Substitutions in a nanobody designed against a NIPSNAP family protein

The target is a NIPSNAP family protein from an Acidimicrobiia bacterium: MAFYEYRRYQVVHGRMEELKDRFAEATIPMWKKAGIEPVAFFEPRIGDPNVLHYLLKWDDLGRREEIWEAFRVNPEWAAARKKSEENGPLLEGMTNEIWVPTDFSPMG

The starting binder is a nanobody, numbered sequentially along its chain: QVQLVESGGGLVQAGGSLRLSCAASGIDVSPVTMAWYRQDPGKQRALVARIGRGGFTNYDDSVKGRFTISRDNAKNTVHLQMNSLKPEDTAVYYCNAYIRGRGRDYWGQGTQVTVSS

Here is the predicted structure of the unmutated complex.
Amino acid sequence: MAFYEYRRYQVVHGRMEELKDRFAEATIPMWKKAGIEPVAFFEPRIGDPNVLHYLLKWDDLGRREEIWEAFRVNPEWAAARKKSEENGPLLEGMTNEIWVPTDFSPMG
Amino acid sequence: QVQLVESGGGLVQAGGSLRLSCAASGIDVSPVTMAWYRQDPGKQRALVARIGRGGFTNYDDSVKGRFTISRDNAKNTVHLQMNSLKPEDTAVYYCNAYIRGRGRDYWGQGTQVTVSS
Repeated sequence: MAFYEYRRYQVVHGRMEELKDRFAEATIPMWKKAGIEPVAFFEPRIGDPNVLHYLLKWDDLGRREEIWEAFRVNPEWAAARKKSEENGPLLEGMTNEIWVPTDFSPMG
Repeated sequence: QVQLVESGGGLVQAGGSLRLSCAASGIDVSPVTMAWYRQDPGKQRALVARIGRGGFTNYDDSVKGRFTISRDNAKNTVHLQMNSLKPEDTAVYYCNAYIRGRGRDYWGQGTQVTVSS
């Protein structure tokens, strides 16, 4: 049974492109090595332009806990975060939810 | 017309250094992902080092700490500093340019690096 983690990043005004660069060039490669499976990333065509929406896929929530615990202390991630935030934070906040697919969902 | 021209290859003794250069024309290197790949006879090209628009770098594990990729936006060039070279580093090295979201790569013609024992 798959679980999907929805994440909503509230981005500091003017810093979305820096966040997107860090995701594409550092975060996603590191996540894939760590066993974090990104599904999709969206920025609004209409809506709050300072929000990034994305989905991760998990097969096991206990395994998710272990993977995130290890990732939080990853030195490569710490270095990437420090580099991108030399001039202040990229995010004002983040919220998340864990979703389960409905039986009619194409994504399942 | 996009053209990438590699230079700086050659023969070097193990433990030595080389600096590869990639001169780009018809494309600006600053907003794209630039990379160096290597190709061994009979194998597919393999990533050696990559530098993105945001300045984040990625290296193959076999070259971490020995090779450094850099970009000179003013000269429209990309470099690979190769230190502590080993015979295993012998290959043809290719410069690559990739625009995220476009799905199209541009390749140079390659430069031979040969490391003797």

All structures, and all judgements of how a change affects binding, are computed rather than measured.

The first step, Gly54→Val in the binder's CDR2 loop, makes the design far inferior to the start in predicted binding. Gly54 hydrogen-bonds through its backbone to target Glu25, whereas the valine variant cannot be placed reliably on the target. A branched side chain may be too bulky so close to this bond.

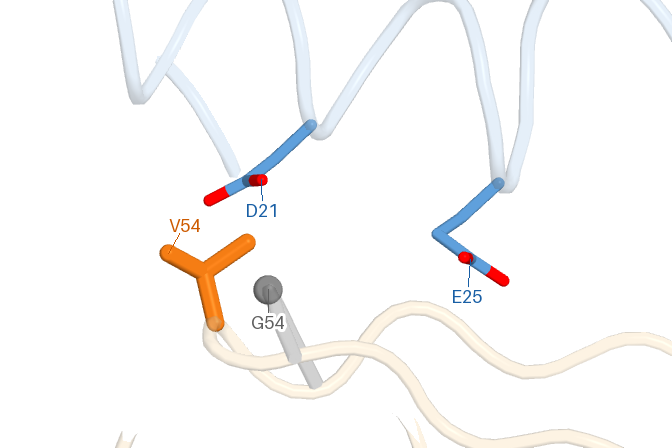
Gly54→Val is shown with the old residue in gray, the new side chain in orange and target Asp21 and Glu25 in blue. Here and below, any dashes link polar atoms that lie close in one sampled model; the text follows the consensus of the predictions, so the two can differ.

With Gly52→Ser in CDR2 and Arg100→Lys in CDR3, predicted binding drops sharply. Gly52 only grazes target Glu25, while Arg100 forms salt bridges with target Asp21 and Glu25 and rests against Ala24. No dependable complex emerges after the change. Lysine keeps the charge but lacks arginine's broad, hydrogen-bonding guanidinium group, although either substitution could be responsible.

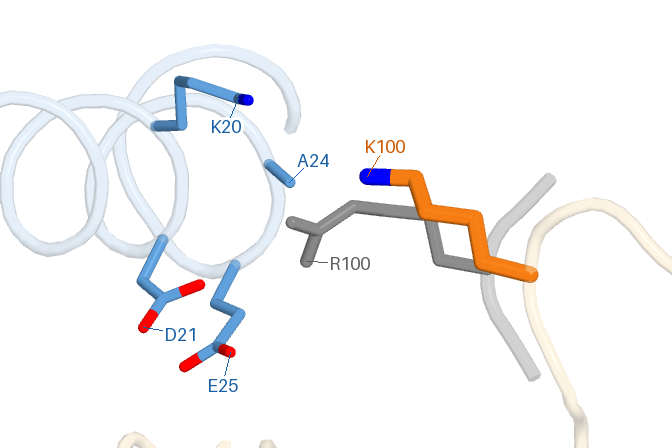
Arg100→Lys is laid onto the earlier design's pose, with target Lys20, Asp21, Ala24 and Glu25.

The modelling reads Gly55→Pro, in CDR2, as a large loss for binding. Gly55 makes a backbone hydrogen bond to target Glu25, and the variant has no convincing placement. Proline lacks an amide hydrogen and restricts the backbone, either of which could disrupt the loop's hold on that glutamate.

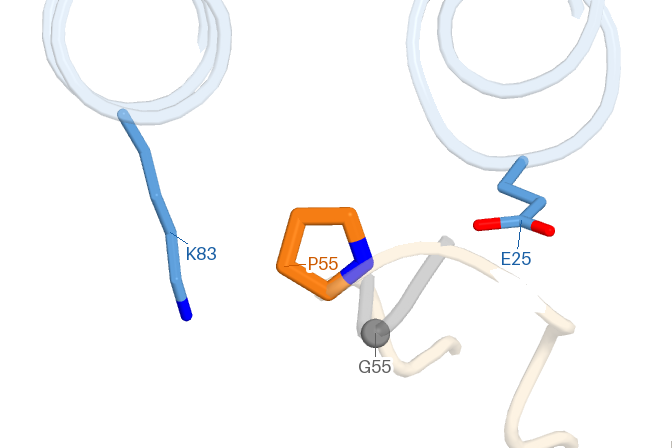
Gly55→Pro is shown with target Glu25 and Lys83.

The variant with Gly54→Lys and Arg100→Glu is expected to bind far more loosely than the start. The earlier backbone bond and salt bridges give way to an uncertain arrangement. Glutamate would bring negative charge toward target Asp21 and Glu25, and lysine might crowd CDR2, but the two effects cannot be separated.

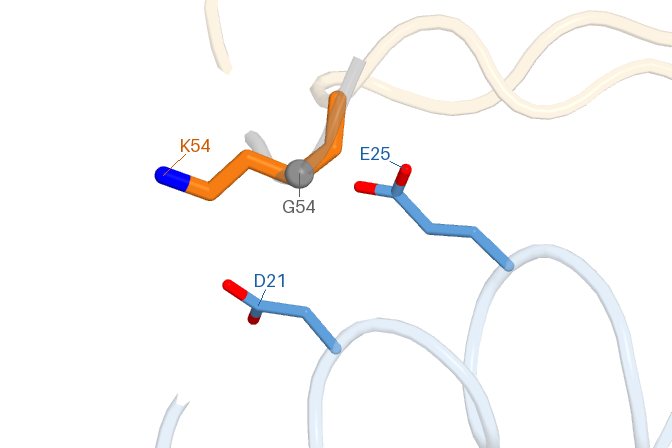
Gly54→Lys appears beside target Asp21 and Glu25.

Under Gly52→Gln and Gly55→Tyr, computed binding deteriorates greatly. Both glycines lie by target Glu25, one brushing it and the other bonding through its backbone, and their replacement leaves no trustworthy interface. The loop may lack room for one or both larger side chains.

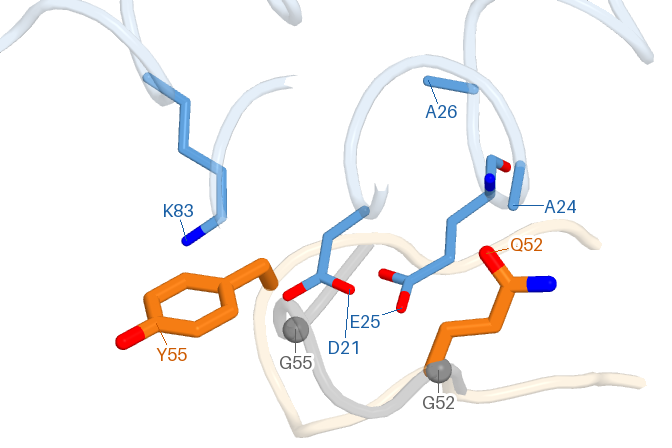
Gly55→Tyr and Gly52→Gln are laid onto the earlier design's pose, with target Asp21, Ala24, Glu25, Ala26 and Lys83.

Taken alone, Arg102→Thr in CDR3 is predicted to tighten binding, and this variant becomes the best design so far. Neither arginine nor threonine keeps a steady contact with the target here, so the contacts do not explain the gain. Thr102 is carried forward.

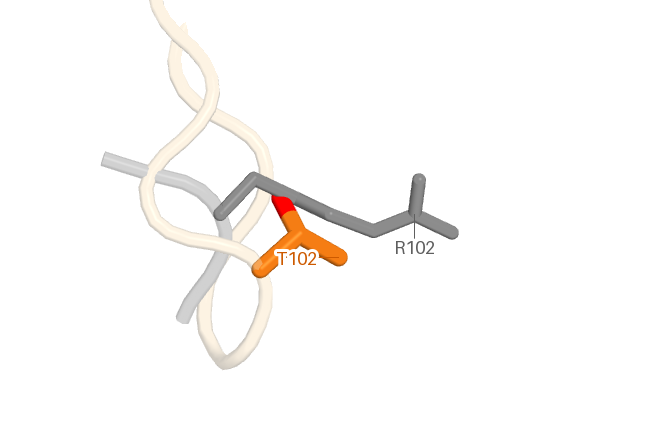
Arg102→Thr is shown with no target residue near enough to draw.

The CDR2 substitutions Phe56→Met and Asn58→Leu leave modelled binding far inferior to that of the best design so far. Phe56 lies against the target's helical residues Arg22, Glu25, Ala26, Ala80 and Lys83, and its backbone bonds to Glu25. Binder Asn58 hydrogen-bonds to the backbone of that same glutamate and touches target Pro29. The variant finds no reliable fit, perhaps for want of the flat ring, the polar amide or both.

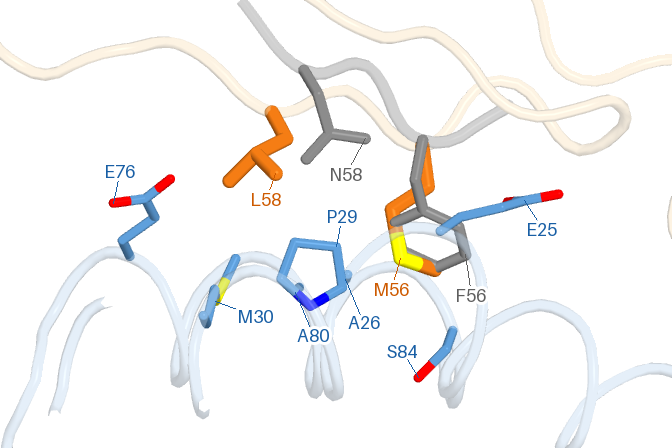
Phe56→Met and Asn58→Leu appear with target Glu25, Ala26, Pro29, Met30, Glu76, Ala80 and Ser84.

With Phe56→Asn, predicted binding goes down steeply. The ring's broad contact with the target helices is gone, and no well-defined interface remains. Since binder Asn58 is retained, this step isolates position 56 and suggests that a small polar side chain cannot cover the surface that the ring does.

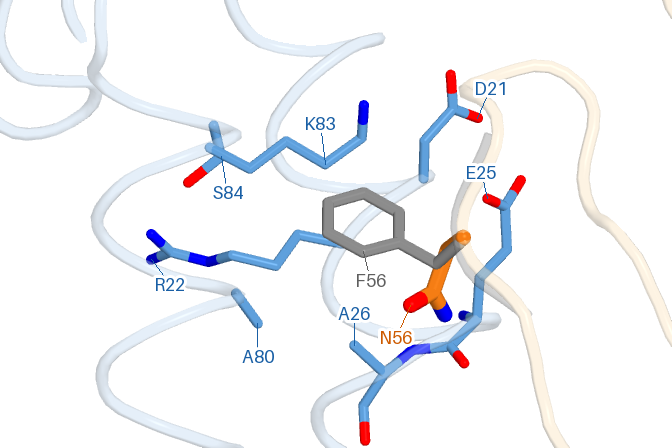
Phe56→Asn is superimposed on the earlier design's pose, among target residues including Arg22, Glu25, Ala26, Ala80 and Lys83.

Gly54→Asn registers as a large loss for computed binding. Where glycine bonds through its backbone to target Glu25, the asparagine variant cannot be positioned with any certainty. Polar asparagine fares like nonpolar valine, which points to size or shape more than polarity.

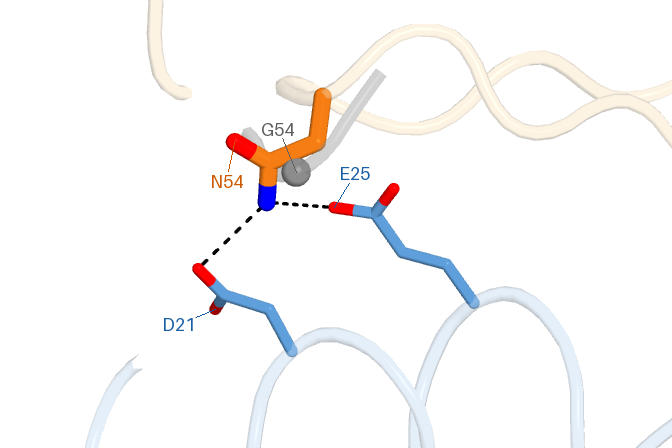
Gly54→Asn is drawn with target Asp21 and Glu25.

The Gly54→Ala variant is expected to bind more tightly than the best design so far, and the alanine is kept alongside Thr102. It preserves the backbone bond to target Glu25 and adds packing against target Asp21, which binder Arg53 now also leans on. A methyl group seems small enough to fill space here without displacing the loop.

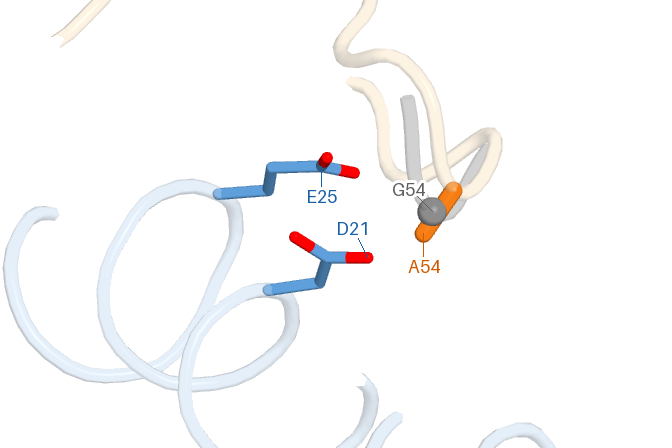
Gly54→Ala is shown beside target Asp21 and Glu25.

With Arg53→Asn in CDR2, modelled binding deteriorates severely. Arg53 forms salt bridges with target Glu17 and Asp21, lies against the latter and bonds through its backbone to Glu25. The variant's position on the target is unresolved. Short, neutral asparagine presumably offers neither the reach nor the charge that this acidic patch favors.

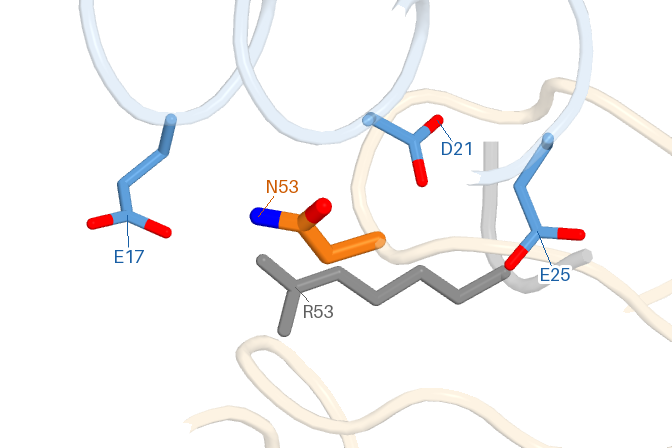
Arg53→Asn appears with target Glu17, Asp21 and Glu25.

Taken together, Pro31→Ser in CDR1 and Asp105→Glu in CDR3 are predicted to leave binding about as tight as before, and neither is kept. Neither position contacts the target steadily, before or after. Elsewhere, binder Phe56 loses its packing against target Arg22, and binder Asp61 its salt bridge with target Lys33, which suggests that these contacts can be spared.

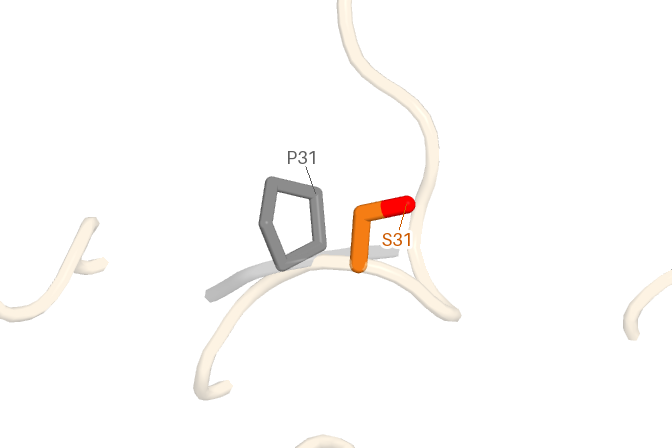
Pro31→Ser is shown with no target residue close enough to include.

In predicted binding, Phe56→Tyr with Asp105→Glu makes the binder superior to the best design so far, and both are carried forward. Tyrosine retains the backbone bond to target Glu25 and the packing against Arg22, Glu25, Ala26, Ala80 and Lys83, though a contact with Ser84 lapses. Binder Ala54 gains a backbone hydrogen bond to target Lys83, while binder position 105 still has no lasting contact. A subtly reseated aromatic ring is a plausible cause, but neither substitution is tested alone.

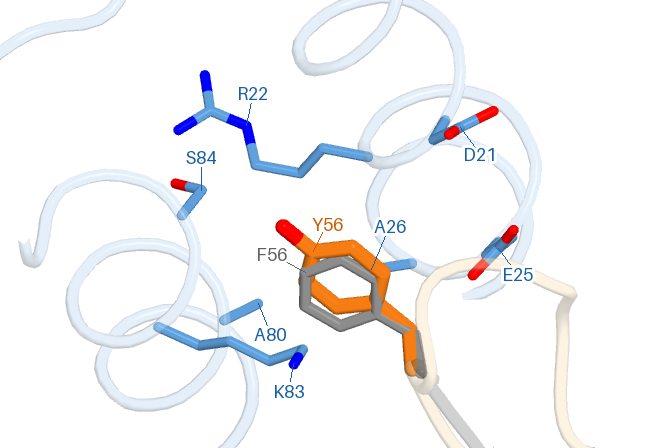
Phe56→Tyr is drawn with target Asp21, Arg22, Glu25, Ala26, Ala80, Lys83 and Ser84.

When Gly52→Ser is made by itself, computed binding falls a long way. Glycine's glancing contact with target Glu25 gives way to a complex too uncertain to interpret. Even a small side chain may crowd that glutamate, or the loop may need a backbone shape that glycine adopts most easily. Serine could therefore account for the earlier loss with Arg100→Lys, leaving the effect of lysine unknown.

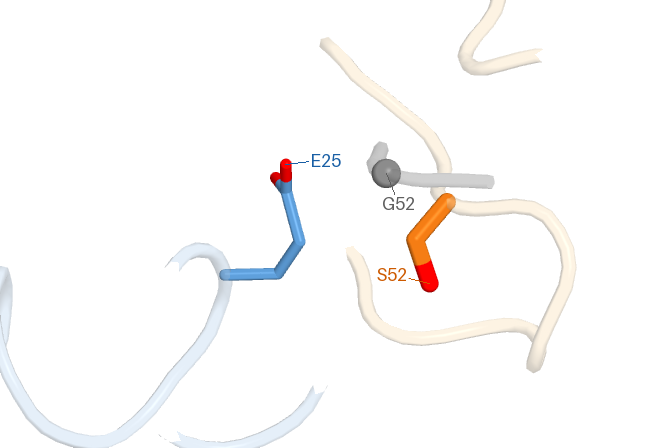
Gly52→Ser appears beside target Glu25.

By the same calculations, Tyr98→Glu in CDR3 is roughly neutral for binding, and it is not adopted. Neither residue engages the target consistently. Binder Arg100 loses its salt bridge with target Glu25, so that pairing appears dispensable in this setting.

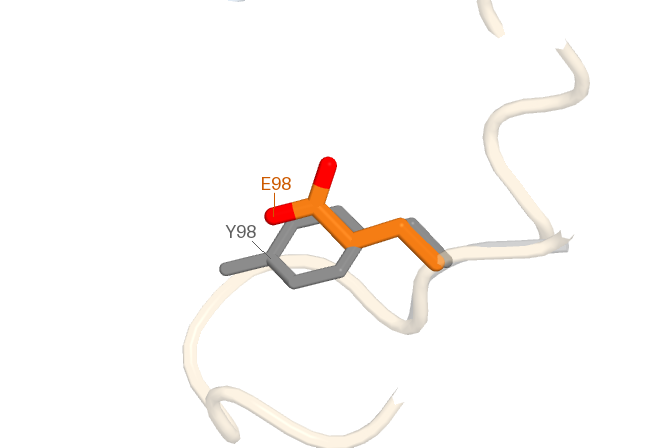
Tyr98→Glu is shown with no target residue near enough to draw.

Ala54→His is expected to give much looser binding than the best design so far. Histidine keeps alanine's packing against target Asp21 and backbone bond to Lys83, and adds a hydrogen bond to Asp21, while binder Thr33 gains one to target Glu25. However, binder positions 54, 55 and 56 all lose their backbone bonds to Glu25, and binder Arg53 loses its salt bridge with target Glu17. The larger side chain seems to shift the loop, at a cost that the new bonds do not repay.

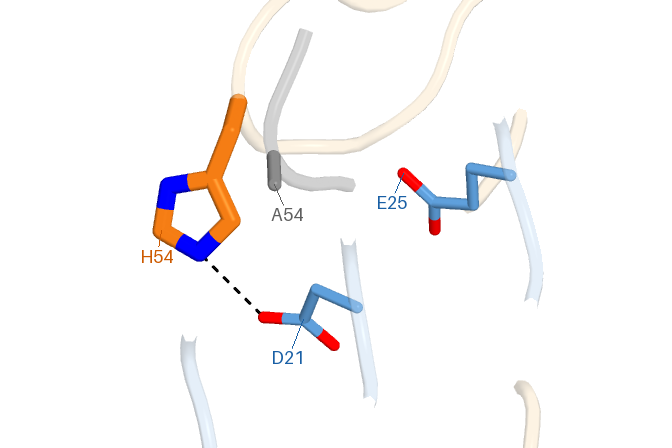
Ala54→His is drawn with target Asp21 and Glu25.

Under Tyr56→Val, predicted binding worsens greatly. Tyrosine spans the target surface from Arg22 and Ala26 across to Ala80 and Lys83, whereas the valine variant yields no credible complex. Valine is hydrophobic but short and branched, so hydrophobicity alone is probably insufficient here.

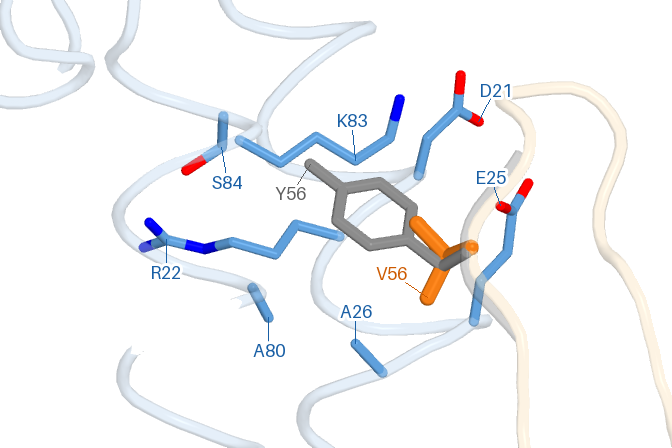
Tyr56→Val is laid onto the earlier design's pose, among target residues including Arg22, Glu25, Ala26, Ala80 and Lys83.

The best design overall combines Gly54→Ala, Phe56→Tyr, Arg102→Thr and Asp105→Glu: QVQLVESGGGLVQAGGSLRLSCAASGIDVSPVTMAWYRQDPGKQRALVARIGRAGYTNYDDSVKGRFTISRDNAKNTVHLQMNSLKPEDTAVYYCNAYIRGTGREYWGQGTQVTVSS

It is predicted to bind far better than the start, and its interface is modelled with moderate confidence.

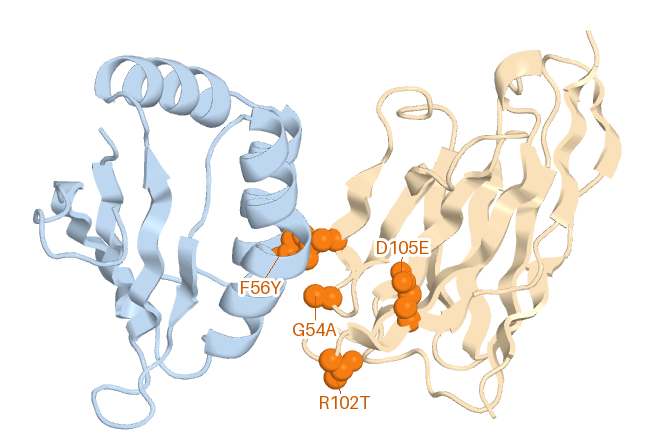
The whole final complex is shown with the target in pale blue, the binder in pale orange and the side chains that differ from the start as orange spheres.

Against this target, the predictions favor a CDR2 loop whose backbone, from position 53 to 56, hydrogen-bonds to target Glu25. Within that loop they favor glycine at 52 and 55, arginine at 53 to pair with target Glu17 and Asp21, alanine at 54, and an aromatic ring at 56 to lie across the target helices. Binder Asn58 and Arg100 support this core, with a polar amide facing the target backbone and a positive charge facing the acidic patch, although neither is varied alone. In the binder's framework, Asp61 and Lys64 add untested salt bridges with target Lys33 and Glu76, respectively.

The predictions disfavor side chains larger than alanine at binder position 54, replacement of the glycines at 52 and 55, a short neutral residue at 53 and loss of the ring at 56. Positions without steady target contact are more tolerant and can even bring gains, whereas new contacts appear to be a poor exchange for the backbone's hold on target Glu25.